Client: The target is PssE from Altererythrobacter, possibly a single domain of it. Its sequence is: MILVTVGTQLPFDRLVQAMDAIQPGLGIEVIAQNWTGSYQPQNIAVQERFGPAEFEQLARHAALIVAHAGIGSVLTARRLGKPIVLMPRTAGFGEHRSDHQLATARKLVGKPGVFIAMDEAELPGAIAKGLAAGDISTAENRGARQLVDAVAEFIHEGGTR

The starting binder, a nanobody, is: QVQLQESGGGLVQPGGSLRLSCAASGSISSLYGVGWYRQPPGKQREWVATIYRSDYQTYADSVKGRFAISRDNAKNTVYLQMNDLKPEDTAVYYCNARRGGAESWGQGTQVTVSS

This is the structural model for those sequences.
Amino acid sequence: MILVTVGTQLPFDRLVQAMDAIQPGLGIEVIAQNWTGSYQPQNIAVQERFGPAEFEQLARHAALIVAHAGIGSVLTARRLGKPIVLMPRTAGFGEHRSDHQLATARKLVGKPGVFIAMDEAELPGAIAKGLAAGDISTAENRGARQLVDAVAEFIHEGGTR
Amino acid sequence: QVQLQESGGGLVQPGGSLRLSCAASGSISSLYGVGWYRQPPGKQREWVATIYRSDYQTYADSVKGRFAISRDNAKNTVYLQMNDLKPEDTAVYYCNARRGGAESWGQGTQVTVSS
């Protein structure tokens, strides 16, 4: 099972629509948290939000998390030892007020268990890498925790543009 | 639009068992998730359990190990087997189904656990 999340602040129909198009070729159940998104998928499950306990269980069960490039999604994946594919929102599509998610994604390139798709065309390749990687070991998770701390530090400093 | 009807509620002693049924007016195999919620007296409605199209099941911590959600696609029915019932399980139990962005609720069935 692949868990998709767009966070709980803004919709991200471009990601949900891309995952819907990809799902038939994967043959894996895809469950998406789409917030206030309006896209009506044909091949994947969508729900506006999940309660914390339900989301936790879905995330622990998932073989891969696919998410917007938000810090909350990265922190969840690290805590659970899950591989994550990040696709950033862009201001050019009206998906965010700024390109902060692009900057976050670029900072995370090459980090253990983190795979980046800069757009929907890169999603299939990033998903294949994430599924092949599998769950993050305890030792690797400690290194990924330092990564999450570095991203958190970057966000504190990002208050100075 | 899916119509849902719950049944199987009633009065039971602590430690007893009940099985709730949720009958759907259409095919449940097309539903992305079917869940059970409950509203205890004087409290807000709370999530209990969900079954997904893949048969993966999720449970609230308060019922895990005591309750089991299941489905029969041929009968278009989802079940909640409730074992080792406690007074805290006293509530109106609601069935919920999701298809895309659409959500359907049943009318509810009362479960009362009392000595």

Where does it sit?

Consultant: Against a target helix carrying E54, Q57, L58 and H61, the strands carrying I31 and A45 to Q47, and nearby loops. Numbering runs sequentially along each chain, with no antibody scheme. Every structure and outcome here is computed, and none comes from an assay. Each variant is built on the best design so far, the reference.

Client: In CDR2, binder Y52 packs on target I31 and L58 and hydrogen-bonds to E54, while binder T58 rests on target Q57. True or false: Y52L+T58E costs binding.

Consultant: True, the predicted loss is large, and no reliable pose emerges. Leucine cannot make the tyrosine's hydrogen bond, and glutamate brings negative charge near target E54. Either could be responsible.

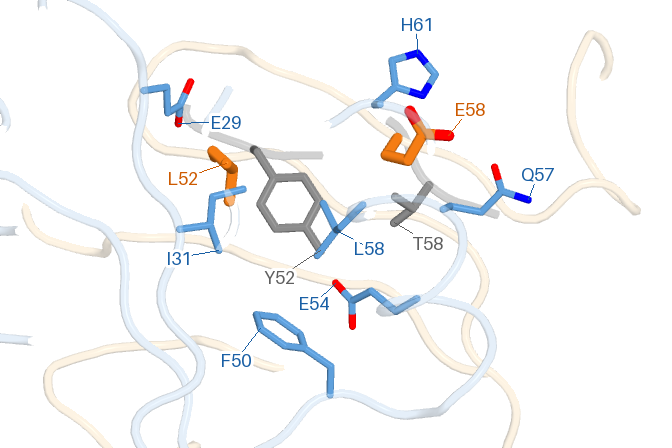
Y52L+T58E near target I31, E54, Q57 and L58, with old side chains gray, new ones orange and target residues blue. Each close-up shows one of several predicted models, with close polar atoms joined by dashes; the description keeps to bonds found in a majority of the models.

Client: Binder T50 hydrogen-bonds to target E54, and the backbone of binder Y59 to target Q57. Would T50G+Y59R help or hurt?

Consultant: Hurt, badly, in the prediction, with no trustworthy pose. I suspect the lost threonine hydroxyl, since arginine could still offer a backbone bond.

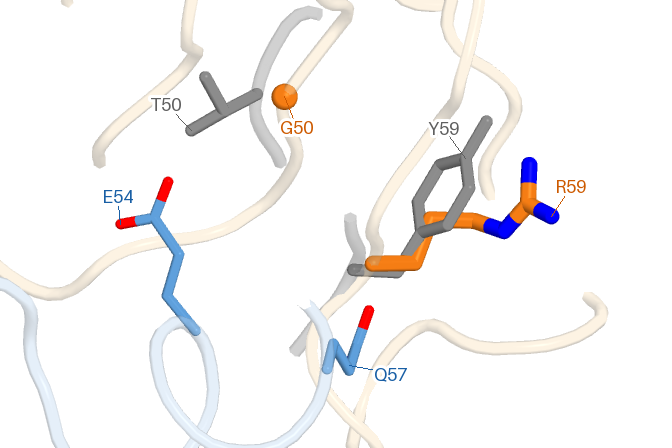
T50G+Y59R beside target E54 and Q57.

Client: Binder T58 touches target Q57, and R98 in CDR3 packs on and hydrogen-bonds to target Q47. Where does T58F+R98G land relative to the reference?

Consultant: On par, as modelled, so it is not kept. The pose shifts: F58 spreads over target Q57, L58 and H61, while G98 hardly reaches Q47. Gains and losses may cancel.

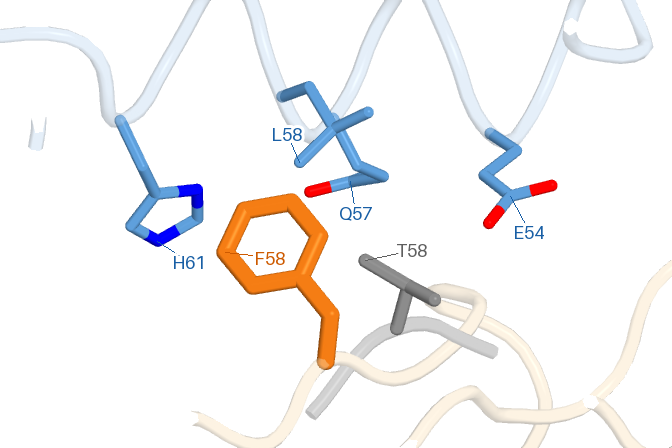
T58F with target E54, Q57, L58 and H61.

Client: Binder Y56 lies on target H61 and hydrogen-bonds to the target Q57 backbone, and binder R98 holds target Q47. Is it true that Y56R+R98L weakens binding?

Consultant: Yes, predicted binding falls, and the pose is uncertain. Since R98 can be lost in another pairing, replacing the Y56 ring is the likelier cause.

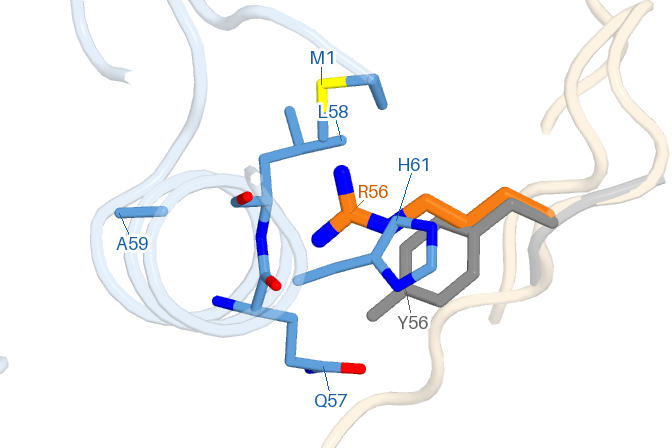
Y56R, laid onto the earlier pose, near target M1, Q57, L58 and H61.

Client: Y56H+Q57L changes that same tyrosine and the binder's own Q57, which only grazes target Q57. Help or hurt?

Consultant: It is predicted to hurt greatly, leaving no credible pose. A smaller, more polar ring may fit poorly here, though the leucine could contribute.

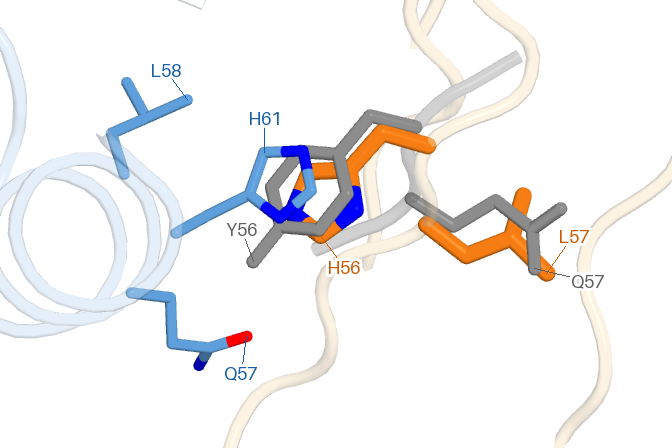
Y56H+Q57L beside target Q57, L58 and H61.

Client: Binder G101 in CDR3 just brushes target Q40 and V46. Where does G101H land?

Consultant: Above the reference in predicted binding, so it becomes the new one. H101 hydrogen-bonds to the target G37 backbone, probably reaching a loop that glycine cannot.

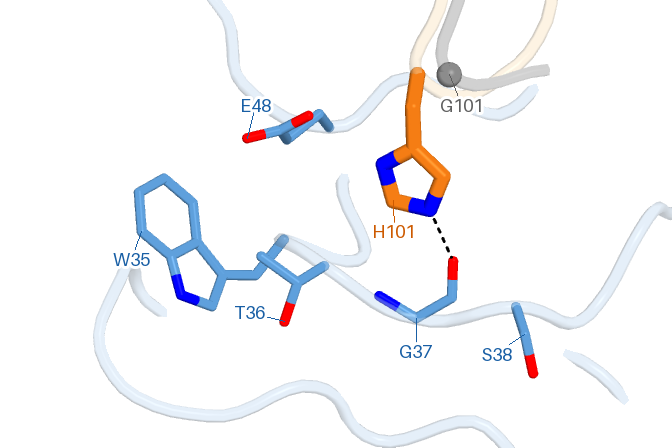
G101H near target T36, G37 and E48, with the old binder laid onto the new pose.

Client: Binder T50 bonds to target E54, and binder T58 now scarcely meets E54 and L58. True or false: T50D+T58F loses binding.

Consultant: True, by the prediction. F58 again covers target Q57, L58 and H61, but D50 sets a negative charge against target E54, and binder Y52 loses its bond to that glutamate. Repulsion is the likely problem.

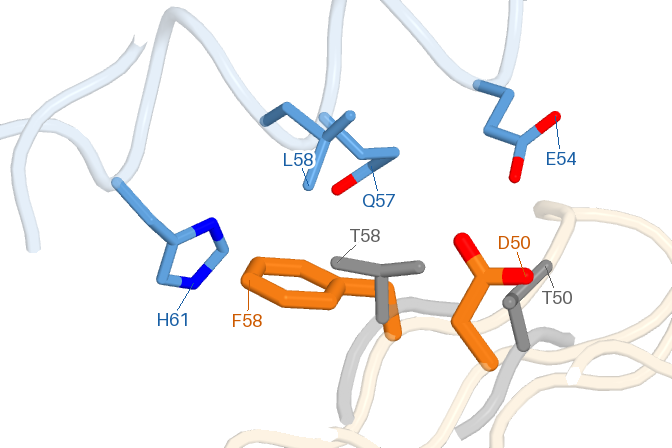
T50D+T58F with target E54, Q57, L58 and H61.

Client: Would T50Q+Y59H help or hurt? It replaces that same E54 partner, plus binder Y59, now only lightly touching target Q57.

Consultant: Hurt, as computed. H59 makes a backbone bond to target Q57, but Q50 hardly contacts E54. Threonine's short reach seems better suited to that carboxylate.

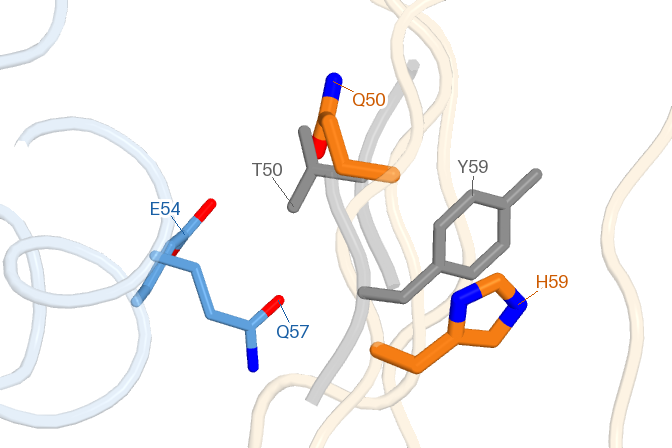
T50Q+Y59H beside target E54 and Q57.

Client: Binder L31 in CDR1 has no lasting target contact. Where does L31F fall?

Consultant: Far below the reference in the prediction, without a dependable pose. The contacts don't explain it; perhaps the leucine helps shape CDR1.

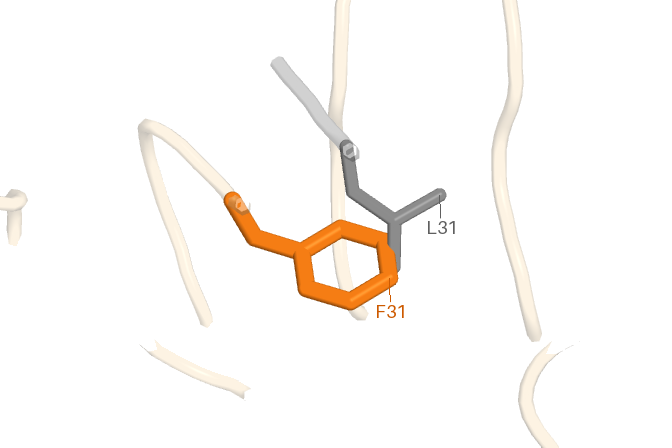
L31F, with no target residue close enough to be drawn.

Client: Binder Y32 packs on target A45, and binder Y59 skims target Q57. True or false: Y32R+Y59W costs binding.

Consultant: True, predicted binding drops. R32 keeps the A45 contact and bonds to the target P41 backbone, while W59 stays marginal. The contacts give no clear reason, though a ring may suit this small nonpolar patch better.

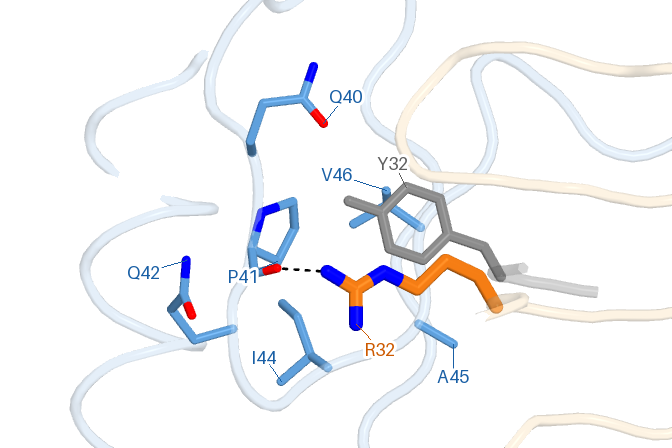
Y32R near target P41, I44, A45 and V46.

Client: Binder Y52 contacts target I31, E54 and L58, and binder G100 barely meets target V46. Does Y52V+G100H help or hurt?

Consultant: The modelled harm is large, and no pose is convincing. Valine lacks tyrosine's reach and hydroxyl, and histidine might also crowd CDR3.

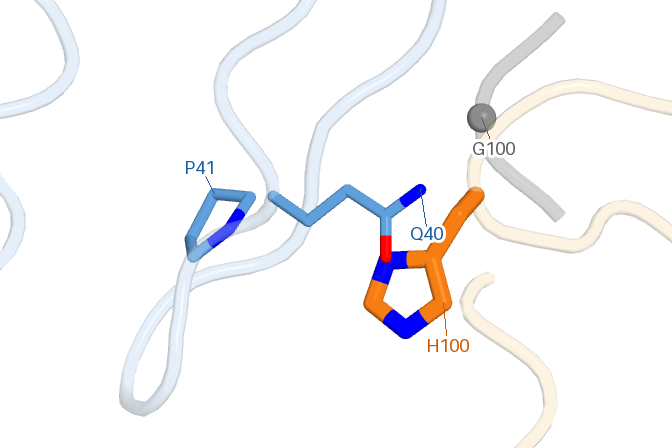
G100H, laid onto the earlier pose, near target Q40 and P41.

Client: Where does Y52L+R98T land, changing that tyrosine and the arginine bonded to target Q47?

Consultant: Far below, the prediction says, again with no reliable pose. Every Y52 replacement has a companion mutation, but their shared pattern suggests that ring and hydroxyl matter.

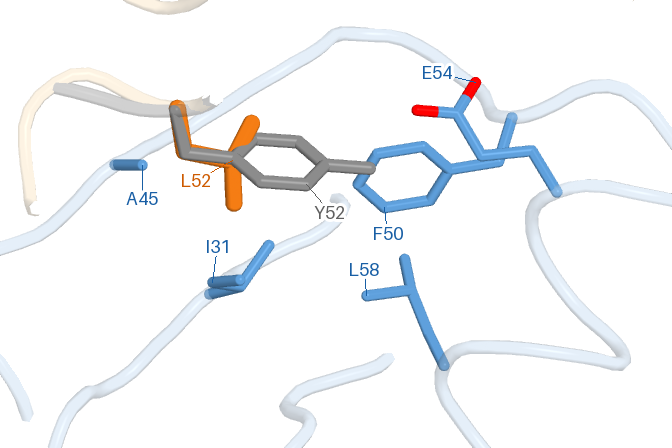
Y52L, laid onto the earlier pose, among target I31, F50, E54 and L58.

Client: Binder R53 in CDR2 only brushes target N43. True or false: R53L sacrifices binding.

Consultant: True, a great deal of predicted binding, and the pose becomes uncertain. So faint a contact doesn't explain that, but leucine may be ill suited to a loop of exposed polar groups.

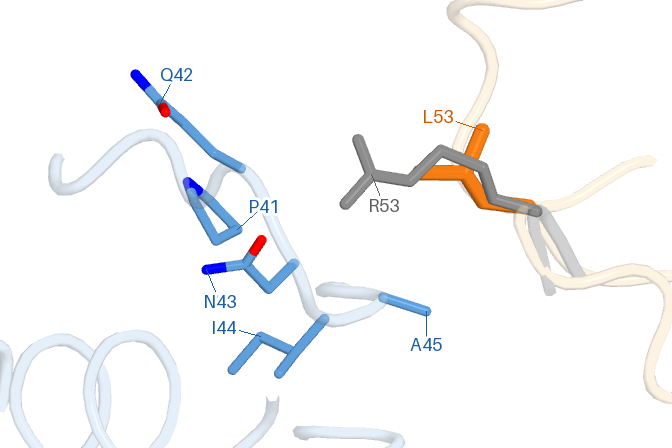
R53L beside the target stretch from P41 to A45.

Client: And R53N+Y59R, where the old residues just graze target N43 and Q57 respectively: help or hurt?

Consultant: A large predicted gain, making this the reference. N53 packs on and hydrogen-bonds to target E29, while R59 hardly touches Q57. Binder R98 and G100 also gain bonds to the target backbone at R49 and V46. A polar residue seems to suit position 53, but the mutations share the credit.

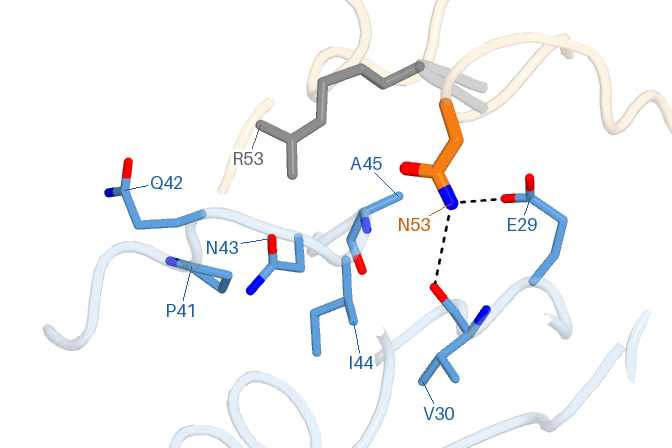
R53N near target E29, Q42, N43 and I44.

Client: Binder L31 now packs on target Q42 and I44. Binder H101 packs on target T36 and E48, bonding to E48 and the G37 backbone. Where does L31I+H101N land?

Consultant: Far lower in predicted binding. N101 keeps only the G37 bond, I31 has no stable contact, and binder N53 lets go of target E29. Given L31F, position 31 may be sensitive to shape, though this pair cannot prove it.

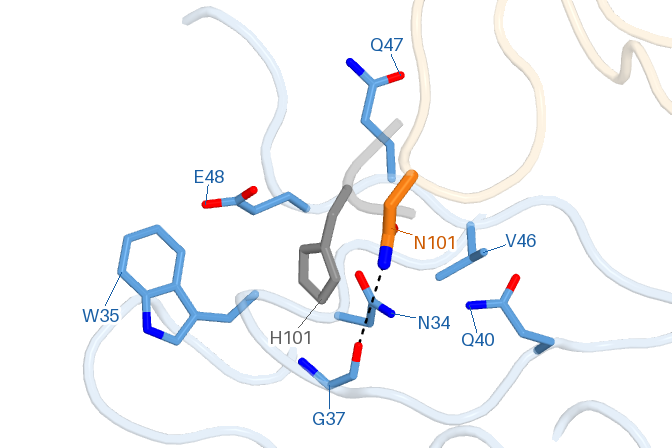
H101N with target N34, G37, Q47 and E48.

Client: Binder N53 bonds to target E29, and binder T58 packs on target L58. True or false: N53R+T58V gives up binding.

Consultant: False, predicted binding improves, and this becomes the reference. The restored R53 bonds to the backbones of target Q42 and I44, and V58 packs on target Q57 and L58. Swapping a hydroxyl for a methyl plausibly suits that leucine. Binder Y32 also gains contacts with target P41 and A45.

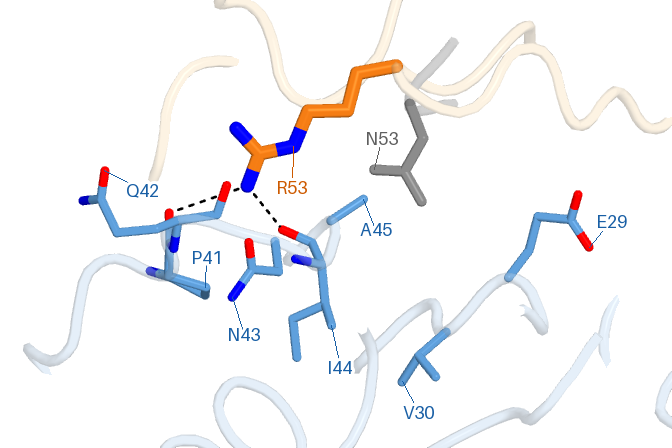
N53R near target E29, Q42, N43 and I44.

Client: Binder R59 barely reaches target Q57, while binder H101 engages target T36, G37 and E48. Would R59Y+H101G help or hurt?

Consultant: Neither, really, in the prediction, so the reference stays. Y59 is just as peripheral, and G101 only grazes target E48. This variant differs from the start by T58V alone, which suggests that valine can deliver much of the gain, with H101 dispensable in this setting.

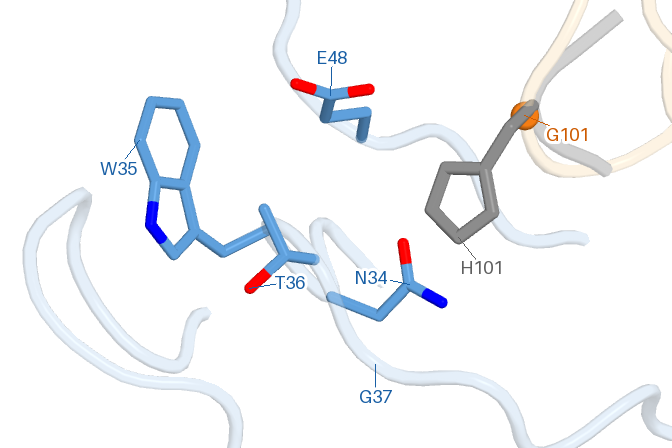
H101G beside target T36, G37 and E48.

Client: Binder Y56 now packs on target M1, E29 and I31, and binder V58 on target Q57 and L58. Where does Y56F+V58I land?

Consultant: Far below in the prediction, with no trustworthy pose. The contacts don't explain so large a drop from such conservative changes. Phenylalanine fits at 58 in other variants, so I lean toward the missing tyrosine hydroxyl, tentatively.

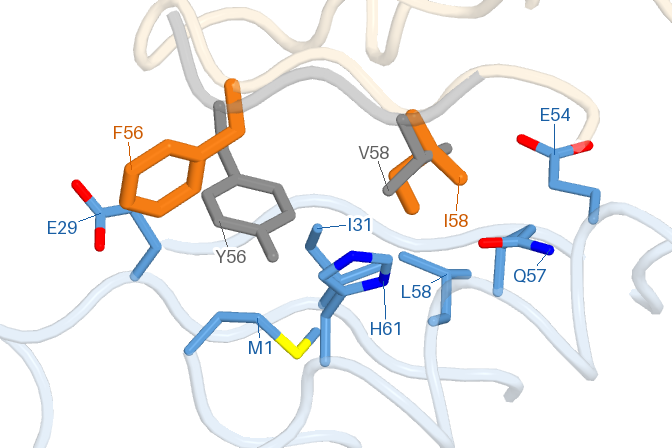
Y56F+V58I, laid onto the earlier pose, near target M1, E29, I31, Q57 and L58.

Client: Which design comes out best overall?

Consultant: The one carrying T58V+Y59R+G101H, with a confidently modelled interface and predicted binding far better than the start. Its sequence is: QVQLQESGGGLVQPGGSLRLSCAASGSISSLYGVGWYRQPPGKQREWVATIYRSDYQVRADSVKGRFAISRDNAKNTVYLQMNDLKPEDTAVYYCNARRGHAESWGQGTQVTVSS

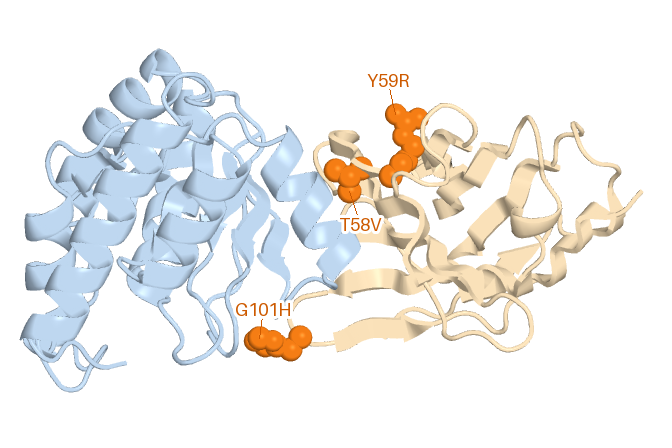
The final complex, target pale blue and binder pale orange, with side chains that differ from the start as orange spheres.

Client: So what does this target want from a binder?

Consultant: The predictions favor a CDR2 fitted around target E54 and the nonpolar patch of I31, F50 and L58. Binder T50 and Y52 hydrogen-bond to E54, with Y52 also covering the patch. They favor tyrosine at binder 56, against target M1, E29 and I31, and a compact hydrophobic valine at binder 58, against target Q57 and L58. Binder 53 does best with a hydrogen-bond donor, arginine or asparagine, and Y32 is worth keeping against target P41, A45 and V46.

Around that core, binder W47 lies on the target helix, and binder D61 and R98 form salt bridges with target R60 and E54 respectively. Histidine at binder 101 reaches target G37 and E48 but appears optional, and position 59 takes tyrosine or arginine.

The predictions argue against acidic residues near target E54, leucine at binder 53, and replacing binder T50, Y52 or Y56, though the evidence on those three comes from paired mutations. They also favor leaving binder L31 alone, since even a residue with little target contact can matter.